# Antibody Recognition of a DUF5348 Domain

A tyrosine on a short helix, flanked by two nearby glutamates, is the landmark of this site on a DUF5348 domain-containing protein from Flavobacteriales. The binder was an antibody Fv, made of heavy-chain (HC) and light-chain (LC) variable domains. Every structure and outcome described here came from a computational prediction, and none was measured in an experiment.

Target sequence: MAELKFKEGDKVVMHSCYEAELEEYKGKIWICIEDSFTAKWGEECVFLEGFSGCFDCKYLTLVKL

Starting design: VH: QVQLQQPGSELVRPGASVKLSCKASGYTFYWSDVHWVKQRPGQGLEWIGNIFPAYSIINYNEKFKRKATLTVDTSSNTAYMELSSLTSEDSAVYFCTVFAHEYWGQGTSVTVSS VL: DVVMTQTPLSLPVSLGDQASISCRSSQSYLNFYGEDLVHWYLQKPGQSPKLLIYKVSNLDSGVPDRFSGSGSGTDFTLKISRVEAEDLGVYFCSQDFGSDITFGGGTKLEIK

Predicted complex (target, then binder):
């Protein structure tokens, strides 16, 4: 099973959560500003350029355009 | 204007399958999760699952994982839900919704009758 | 399993009354921003549900300010300061838990 991790420079889109359906976030292509990391509770998180705080990688997928 | 078009009703026999459609317009279908919700009278609303059309990423409520199959056709901006092995407990109105449930289809009334 | 419990199941009112509807979640959940993702909907007869309040207390566009929401943790409340005829119908709460969503059983607001 592939681990859901991202690297600096990866382009991602949000899905499958409340935030992904917000007007300002739906369909937005984000850029990972560093490699993802495992947070305190075990979830994989990543920082996105222009997003305040980290985001759960579970709700991100690589853009395949 | 965001619109979700669903057929009004379906009459089906026990043991059969039915494929419900939800045709979207007025927004970018490709990047927007579509949710499906079941409503039986007196039972309230039950979330069935969602599908992210761009890559067909699907999440199911465990209760519906063996009942419902979610798909999309991005060329026609249509989401589908197939309900299998129908019983009287599947008789309900089924809604599709988008944008954190701000927009709802009018619902399809499924009647399972012997 | 997460359960949202709504009370009352039926709420008979006269026009102009205050109305209060309670929704209790079997567990507390906060998103990454520390927010409760609890929402309220009104479903009128023959219609689909319509969003009224998102994230506990935020009115959706076009919703009159006689509606208000409050709560935290597991206990959430919708209030109508003065019920009007257009407010009659069935009210539902919901809570998002990541990708999963749970709805309350509904409260019918009706004329007594």
């Amino acid at each position: 099973m592939a681990e859901l991790k991202f690297k600096e420079g990866d382009k991602v889109v949000m899905h499958s959560c409340y935030e992904a359906e917000l007007e300002e976030y739906k369909g937005k292509i984000w850029i990972c500003i560093e490699d993802s990391f495992t947070a305190k509770w075990g979830e994989e998180c990543v920082f996105l350029e222009g997003f305040s705080g980290c985001f759960d990688c579970k709700y991100l997928t690589l853009v395949k355009l | 204007q965001v619109q979700l078009q669903q057929p009004g009703s379906e009459l089906v026999r026990p043991g059969a399958s039915v494929k419900l459609s939800c045709k979207a317009s007025g927004y970018t279908f490709y990047w927007s999760d579509v949710h499906w919700v079941k409503q039986r009278p007196g039972q309230g609303l039950e979330w069935i699952g969602n599908i992210f059309p761009a890559y067909s990423i699907i999440n199911y409520n465990e209760k519906f994982k063996r009942k419902a199959t979610l798909t999309v056709d991005t060329s026609s901006n249509t989401a589908y839900m197939e309900l299998s092995s129908l019983t009287s407990e599947d008789s309900a109105v089924y809604f599709c919704t988008v944008f954190a449930h701000e927009y709802w289809g009018q619902g399809t009334s499924v009647t399972v009758s012997s | 399993d997460v359960v949202m419990t709504q009370t009352p199941l039926s709420l008979p009112v006269s026009l102009g009354d205050q109305a209060s509807i309670s929704c209790r979640s079997s567990q507390s959940y906060l998103n990454f921003y520390g927010e409760d993702l609890v929402h309220w909907y009104l479903q009128k007869p023959g219609q689909s549900p319509k969003l009224l309040i998102y994230k506990v207390s935020n009115l959706d566009s076009g919703v009159p300010d006689r509606f208000s929401g409050s709560g935290s943790g597991t206990d959430f409340t919708l209030k109508i300061s003065r019920v009007e005829a257009e407010d009659l119908g069935v009210y539902f709460c919901s809570q998002d838990f990541g990708s999963d969503i749970t709805f309350g059983g509904g409260t019918k607001l009706e004329i007594k």

Numbering runs sequentially along each chain, without an antibody numbering scheme. Binder residues carry HC or LC, and unprefixed residues belong to the target.

In the starting model, the landmark Tyr18 lay among HC Ala100, LC Leu37, LC His39 and LC Lys55. Glu19 faced the light chain and Glu21 the heavy chain, which also covered Val13, His15 and Thr61. Each step began from the best design so far and was judged against it.

## The heavy chain near Lys26

The first mutation was HC F99D, in CDR-H3. HC Phe99 had rested against Lys26 and hydrogen-bonded to Glu21 through its backbone. The mutation was predicted to be helpful and was carried forward.

The aspartate kept the backbone bond and formed a salt bridge with Lys26, while LC Tyr33 lost contact with Glu19. Pairing with the lysine's charge probably offered more than leaning a ring against it, even with the like-charged Glu23 close by.

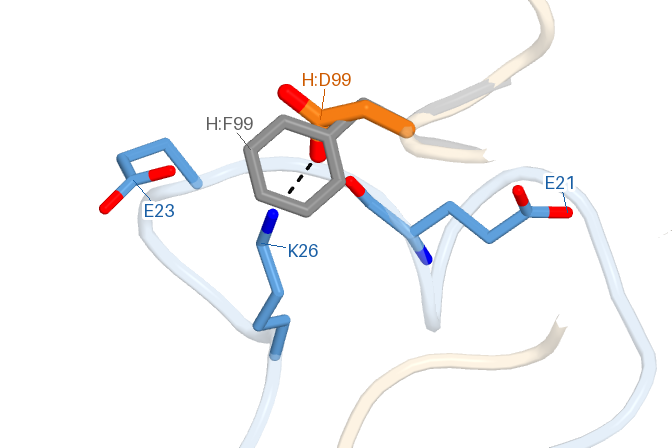
HC F99D with target Glu21, Glu23 and Lys26, showing the old side chain in gray, the new one in orange and target residues in blue. The close-ups each come from a single predicted structure, whose polar contacts are dashed; the discussion ignores those that don't recur across predictions.

## CDR-L3 beside Ser16 and Tyr59

LC G98L replaced a glycine that only brushed Ser16, Cys17, Tyr18 and Tyr59. The variant came out far behind in the prediction and was dropped. It could not be placed reliably on the target. Leucine may have been too bulky for the space, or the loop may have needed a backbone shape that glycine adopts most easily.

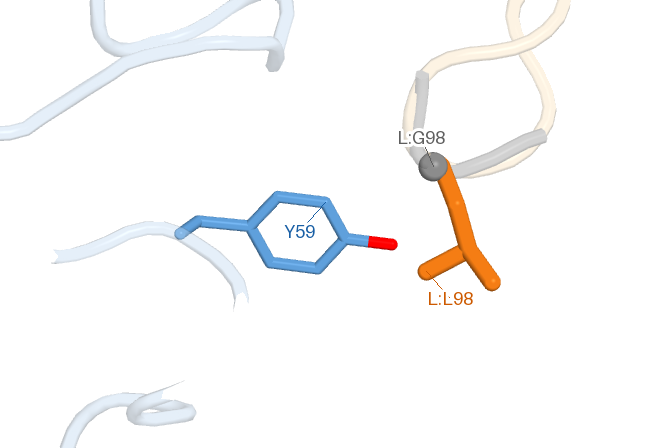
LC G98L with target Tyr59.

## CDR-H1 along Val13, Lys26 and Gly27

HC W31Y exchanged one aromatic residue for another where the tryptophan lay across Val13 and Gly27. This was predicted to weaken binding greatly, and the model found no dependable arrangement of the complex. A glycine leaves the target's backbone exposed to a flat ring, and tyrosine may have been too narrow to cover both it and the valine.

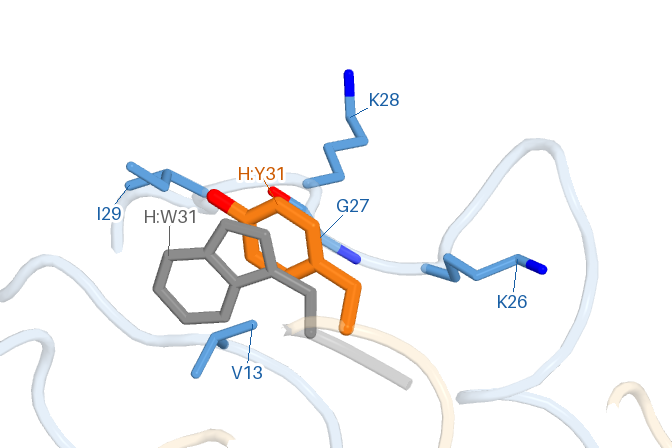
HC W31Y, superimposed on the earlier design's pose, with target Val13, Lys26, Gly27, Lys28 and Ile29.

The next step, HC S32D, altered a serine that grazed Lys26. The modelled interaction got much weaker, so the serine stayed. With the docking now uncertain, no contacts could explain the loss. One possibility is that a second carboxylate was poorly tolerated near a lysine already paired with HC Asp99.

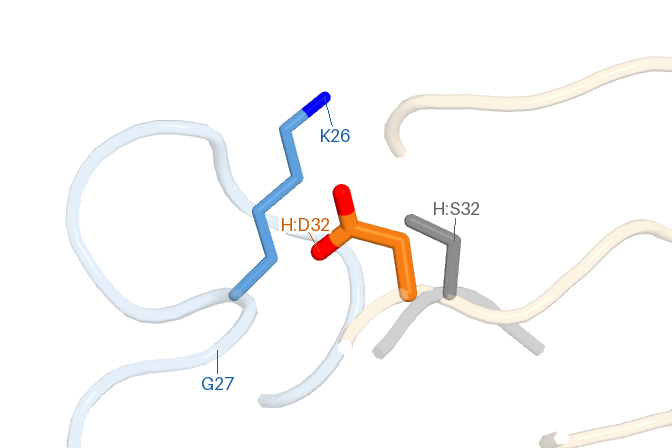
HC S32D with target Lys26 and Gly27.

HC S32G was then combined with HC F52L. The serine had made only its light contact with Lys26, whereas HC Phe52, in CDR-H2, sat against Val13 and His15. Together they were predicted to be very harmful and were discarded. Again no trustworthy complex emerged. Glycine could have loosened the loop and leucine could have packed less well, but this step could not separate the two.

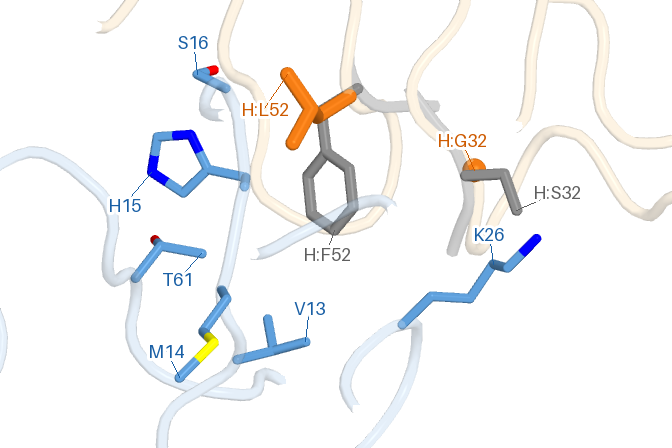
HC S32G and HC F52L, overlaid on the earlier design's pose, with target Val13, Met14, His15, Ser16, Lys26 and Thr61.

## CDR-L1 and the patch at Phe51 and Phe55

LC F32M and LC Y33F were made together. In the best design so far, LC Phe32 touched Cys54, while LC Tyr33 packed against Phe51 and hydrogen-bonded to Tyr25. The pair was predicted to strengthen binding, and both mutations were kept.

LC Met32 settled against Phe55. LC Phe33, lacking the hydroxyl, gave up the hydrogen bond but packed against Glu19, Tyr25 and Phe51, and LC Asn31 gained contact with Glu19. A flexible thioether and a plain ring plausibly suited this aromatic patch, although neither mutation could be credited alone.

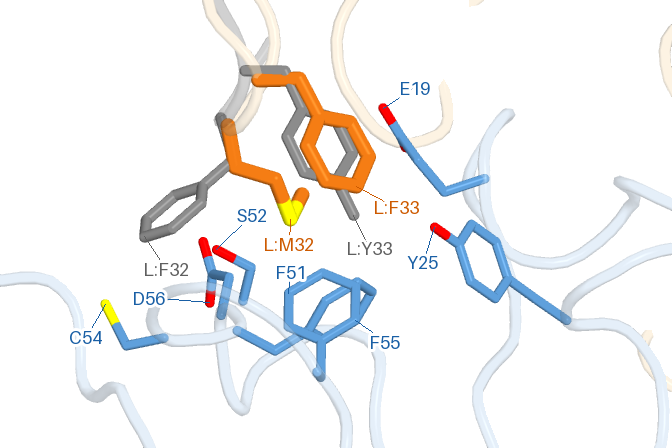
LC F32M and LC Y33F with target Glu19, Tyr25, Phe51, Ser52, Cys54, Phe55 and Asp56.

LC M32S next replaced the methionine that lay against Phe55. This variant came out behind in the prediction, and methionine was retained.

The serine hydrogen-bonded to Glu19 through both side chain and backbone and touched Phe51 and Phe55. HC Asn50 and LC Ser99 also gained hydrogen bonds to Ser16. These additions do not explain the decline. Polar groups must shed water to pair up, so the new bonds may have been worth less than methionine's nonpolar cover.

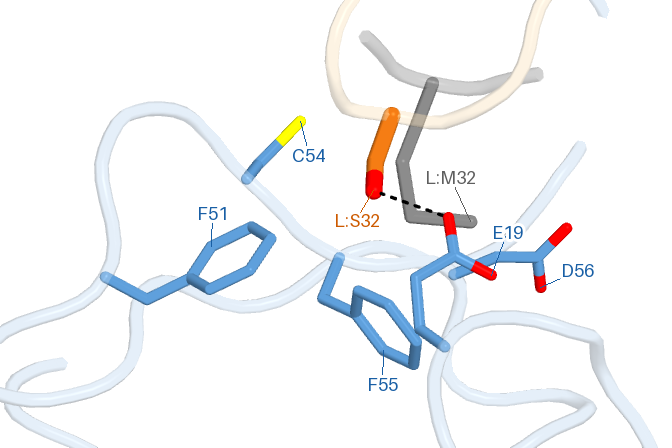
LC M32S with target Glu19, Phe51, Cys54, Phe55 and Asp56.

## CDR-H2 over His15 and Thr61, and the surroundings of Tyr18

HC I57P changed an isoleucine that spanned His15 and Thr61. The modelled interaction got weaker, and the mutation was set aside.

Proline reached only His15. Farther away, HC His35 lost its hydrogen bond to Glu21, and HC Asp33 traded packing on that glutamate for a backbone hydrogen bond. HC Asn50 gained a bond to Ser16, and HC Tyr55 met Val63. Proline's shorter reach and constrained backbone may have shifted the heavy chain's fit.

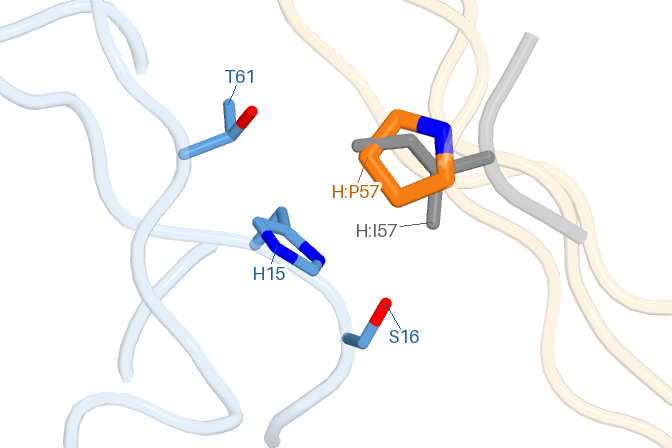
HC I57P with target His15, Ser16 and Thr61.

HC F52V returned to the phenylalanine lying on Val13 and His15. Predicted binding weakened sharply, and no convincing placement remained. Valine is short and branches close to the backbone, so it probably could not fill the space left by the ring.

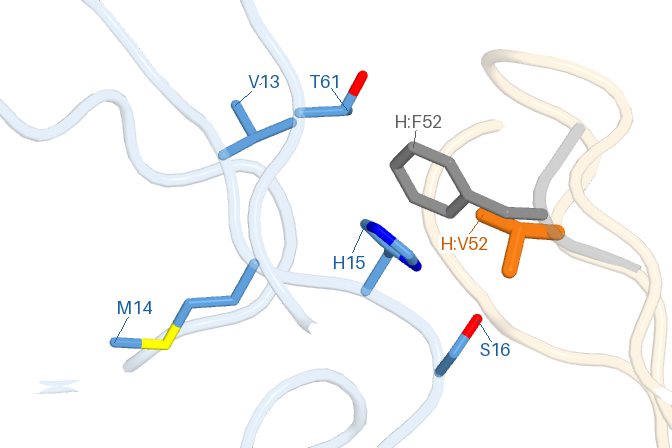
HC F52V with target Val13, Met14, His15, Ser16 and Thr61.

The following step paired HC Y55V with HC A100Y. HC Tyr55 had packed against Thr61 and Lys64 and hydrogen-bonded to the lysine's backbone. HC Ala100 had touched Tyr18 and made a backbone bond to Glu21. The combination was predicted to be harmful and was not adopted.

HC Val55 scarcely reached Thr61 and lost Lys64 altogether. HC Tyr100 kept the alanine's contacts and added packing on Glu21, but a contact between LC Asp96 and Tyr18 disappeared. Either the lost reach or crowding around Tyr18 could have been responsible.

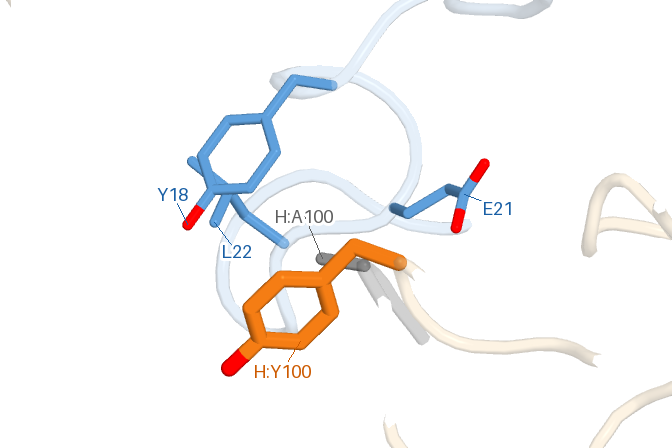
HC A100Y with target Tyr18, Glu21 and Leu22.

HC F52M put a long, flexible side chain in place of the ring on Val13 and His15. It came out behind in the prediction, so phenylalanine remained.

Methionine still touched both partners. HC Ser32 gained a hydrogen bond to Lys26, while HC Asp33 lost its bond to the Ser16 backbone. The loss was milder than with valine or the leucine-containing pair, which suggests that reach mattered here and that a flat, rigid ring fitted best.

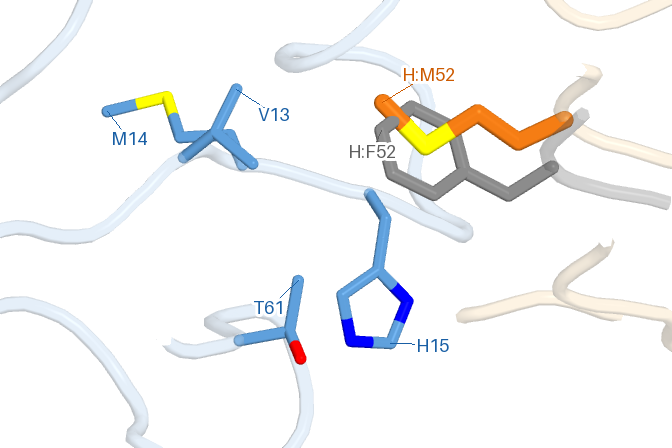
HC F52M with target Val13, Met14, His15 and Thr61.

LC H39I replaced one of the residues packed around Tyr18. The mutation was predicted to weaken binding and was left out. Isoleucine made only glancing contact with the tyrosine, and LC Asp96 lost its contact too. The planar histidine probably lined this pocket better than a branched, more hydrophobic side chain could.

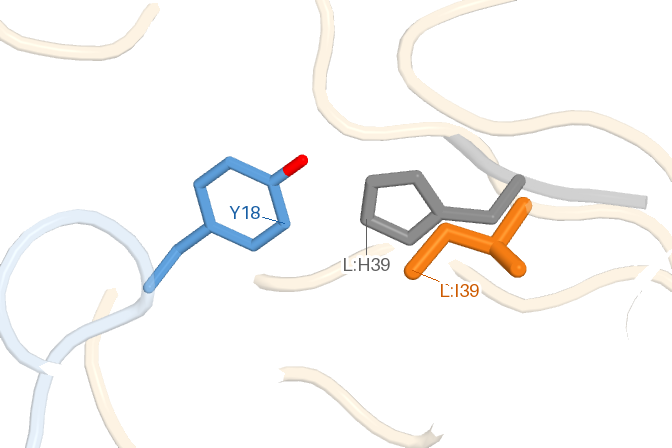
LC H39I with target Tyr18.

## CDR-H3 at Glu21

HC H101R changed a histidine that lay at the fringe of Tyr18 and Glu21. The modelled interaction got stronger, and this variant became the best design so far.

Arginine formed a salt bridge with Glu21, although LC Asn31 no longer packed against Glu19. Longer than histidine and reliably positive, arginine likely supplied a countercharge for a glutamate that also had the acidic HC Asp33 beside it.

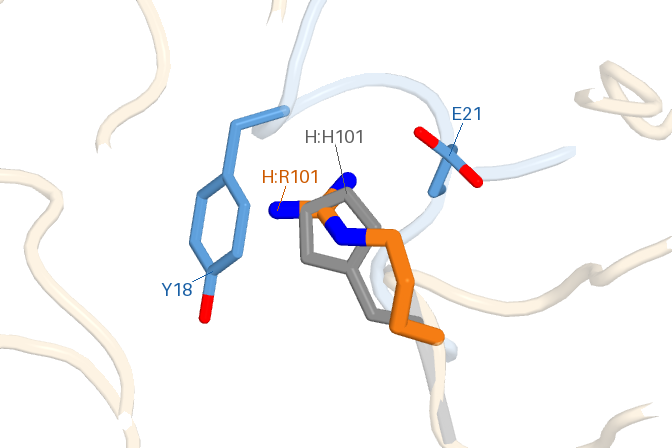
HC H101R with target Tyr18 and Glu21.

## The rim of the helix, from Phe51 to Ser16 and Val13

LC F33N was tried with LC S99V. LC Phe33 had packed against Glu19 and Phe51, while LC Ser99 touched Ser16 and hydrogen-bonded to its backbone. This pair fell far behind in the prediction and was rejected.

The asparagine found no lasting partner on the target, and the valine kept contact with Ser16 but lost the hydrogen bond. Aromatic packing and a polar anchor had gone at once, and either or both may have caused the drop.

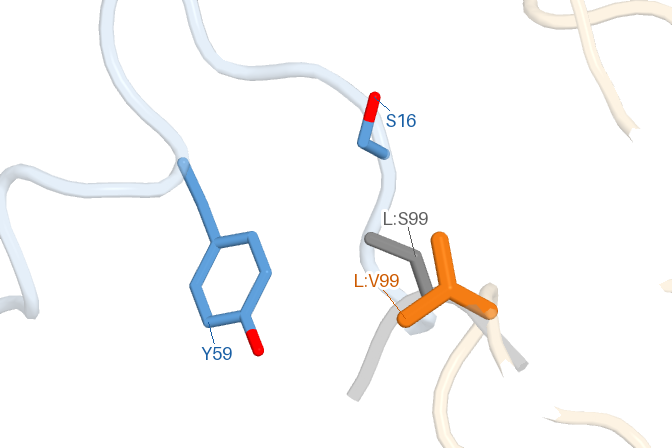
LC S99V with target Ser16 and Tyr59.

HC W31H revisited the tryptophan covering Val13 and Gly27. It was predicted to be very harmful, and tryptophan stayed.

Histidine still touched both residues, but HC Tyr55 stopped packing against Lys64 and LC Ser99 lost its bond to the Ser16 backbone. Taken with the tyrosine result, this suggested that the position depended on the breadth of the indole, which neither single ring could match.

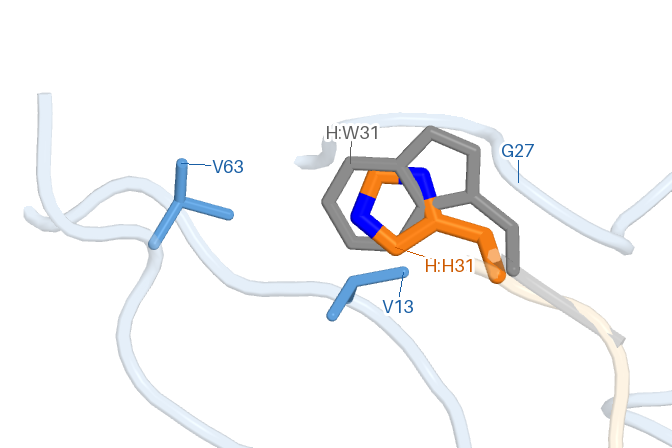
HC W31H with target Val13, Gly27 and Val63.

HC D33Q neutralized an aspartate that hydrogen-bonded to the Ser16 backbone and pressed against the like-charged Glu21. The mutation was predicted to be harmless but brought no clear gain, so it was not carried forward.

Glutamine hydrogen-bonded to Glu21 and to the backbones of Ser16 and Cys17, and HC Ala100 gained packing on Glu21. However, LC Ser99 lost its bond to Ser16. Gains and losses may have cancelled, or HC Arg101 may already have eased the charge repulsion.

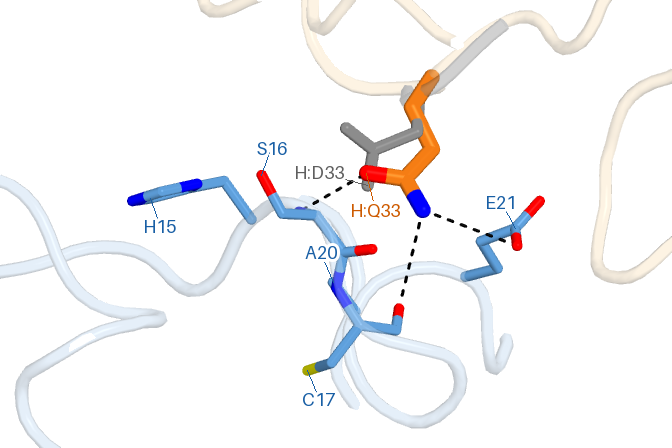
HC D33Q with target His15, Ser16, Cys17, Ala20 and Glu21.

## The interface as a whole

The best design overall carried HC F99D, HC H101R, LC F32M and LC Y33F. It came out far ahead of the starting design in the prediction, with a confidently modelled interface.

Final design: VH: QVQLQQPGSELVRPGASVKLSCKASGYTFYWSDVHWVKQRPGQGLEWIGNIFPAYSIINYNEKFKRKATLTVDTSSNTAYMELSSLTSEDSAVYFCTVDAREYWGQGTSVTVSS VL: DVVMTQTPLSLPVSLGDQASISCRSSQSYLNMFGEDLVHWYLQKPGQSPKLLIYKVSNLDSGVPDRFSGSGSGTDFTLKISRVEAEDLGVYFCSQDFGSDITFGGGTKLEIK

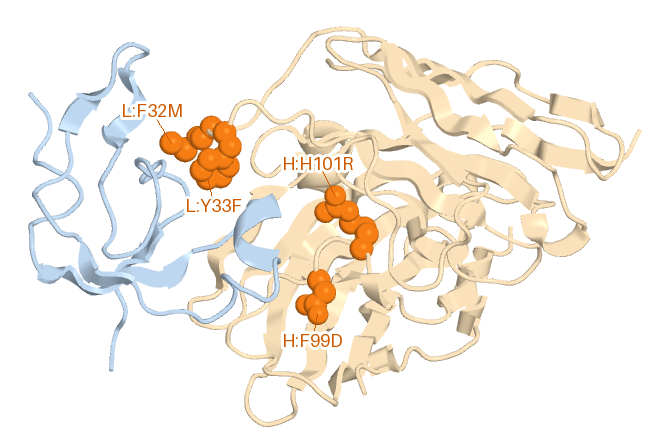
The final complex, with the target in pale blue, the binder in pale orange and the side chains that differ from the start as orange spheres.

The predictions favored complementary charges on CDR-H3, with aspartate at HC 99 facing Lys26 and arginine at HC 101 facing Glu21. They also favored broad rings over Val13 and its neighbors, namely tryptophan at HC 31 and phenylalanine at HC 52. Isoleucine at HC 57 and histidine at LC 39 each did better than the one alternative tried, while HC 33 accepted aspartate or glutamine.

Against Phe55 and Phe51, the preferred pairing was methionine at LC 32 with phenylalanine at LC 33. Tyrosine at HC 55, alanine at HC 100 and serine at LC 99 appear worth keeping, though they were changed only in pairs.

The predictions argued against shrinking the heavy chain's aromatic side chains, adding bulk at LC Gly98, placing an acid at HC Ser32 or putting proline at HC 57. Extra hydrogen bonds did not by themselves improve predicted binding, and the favored design combined well-placed salt bridges with close nonpolar packing.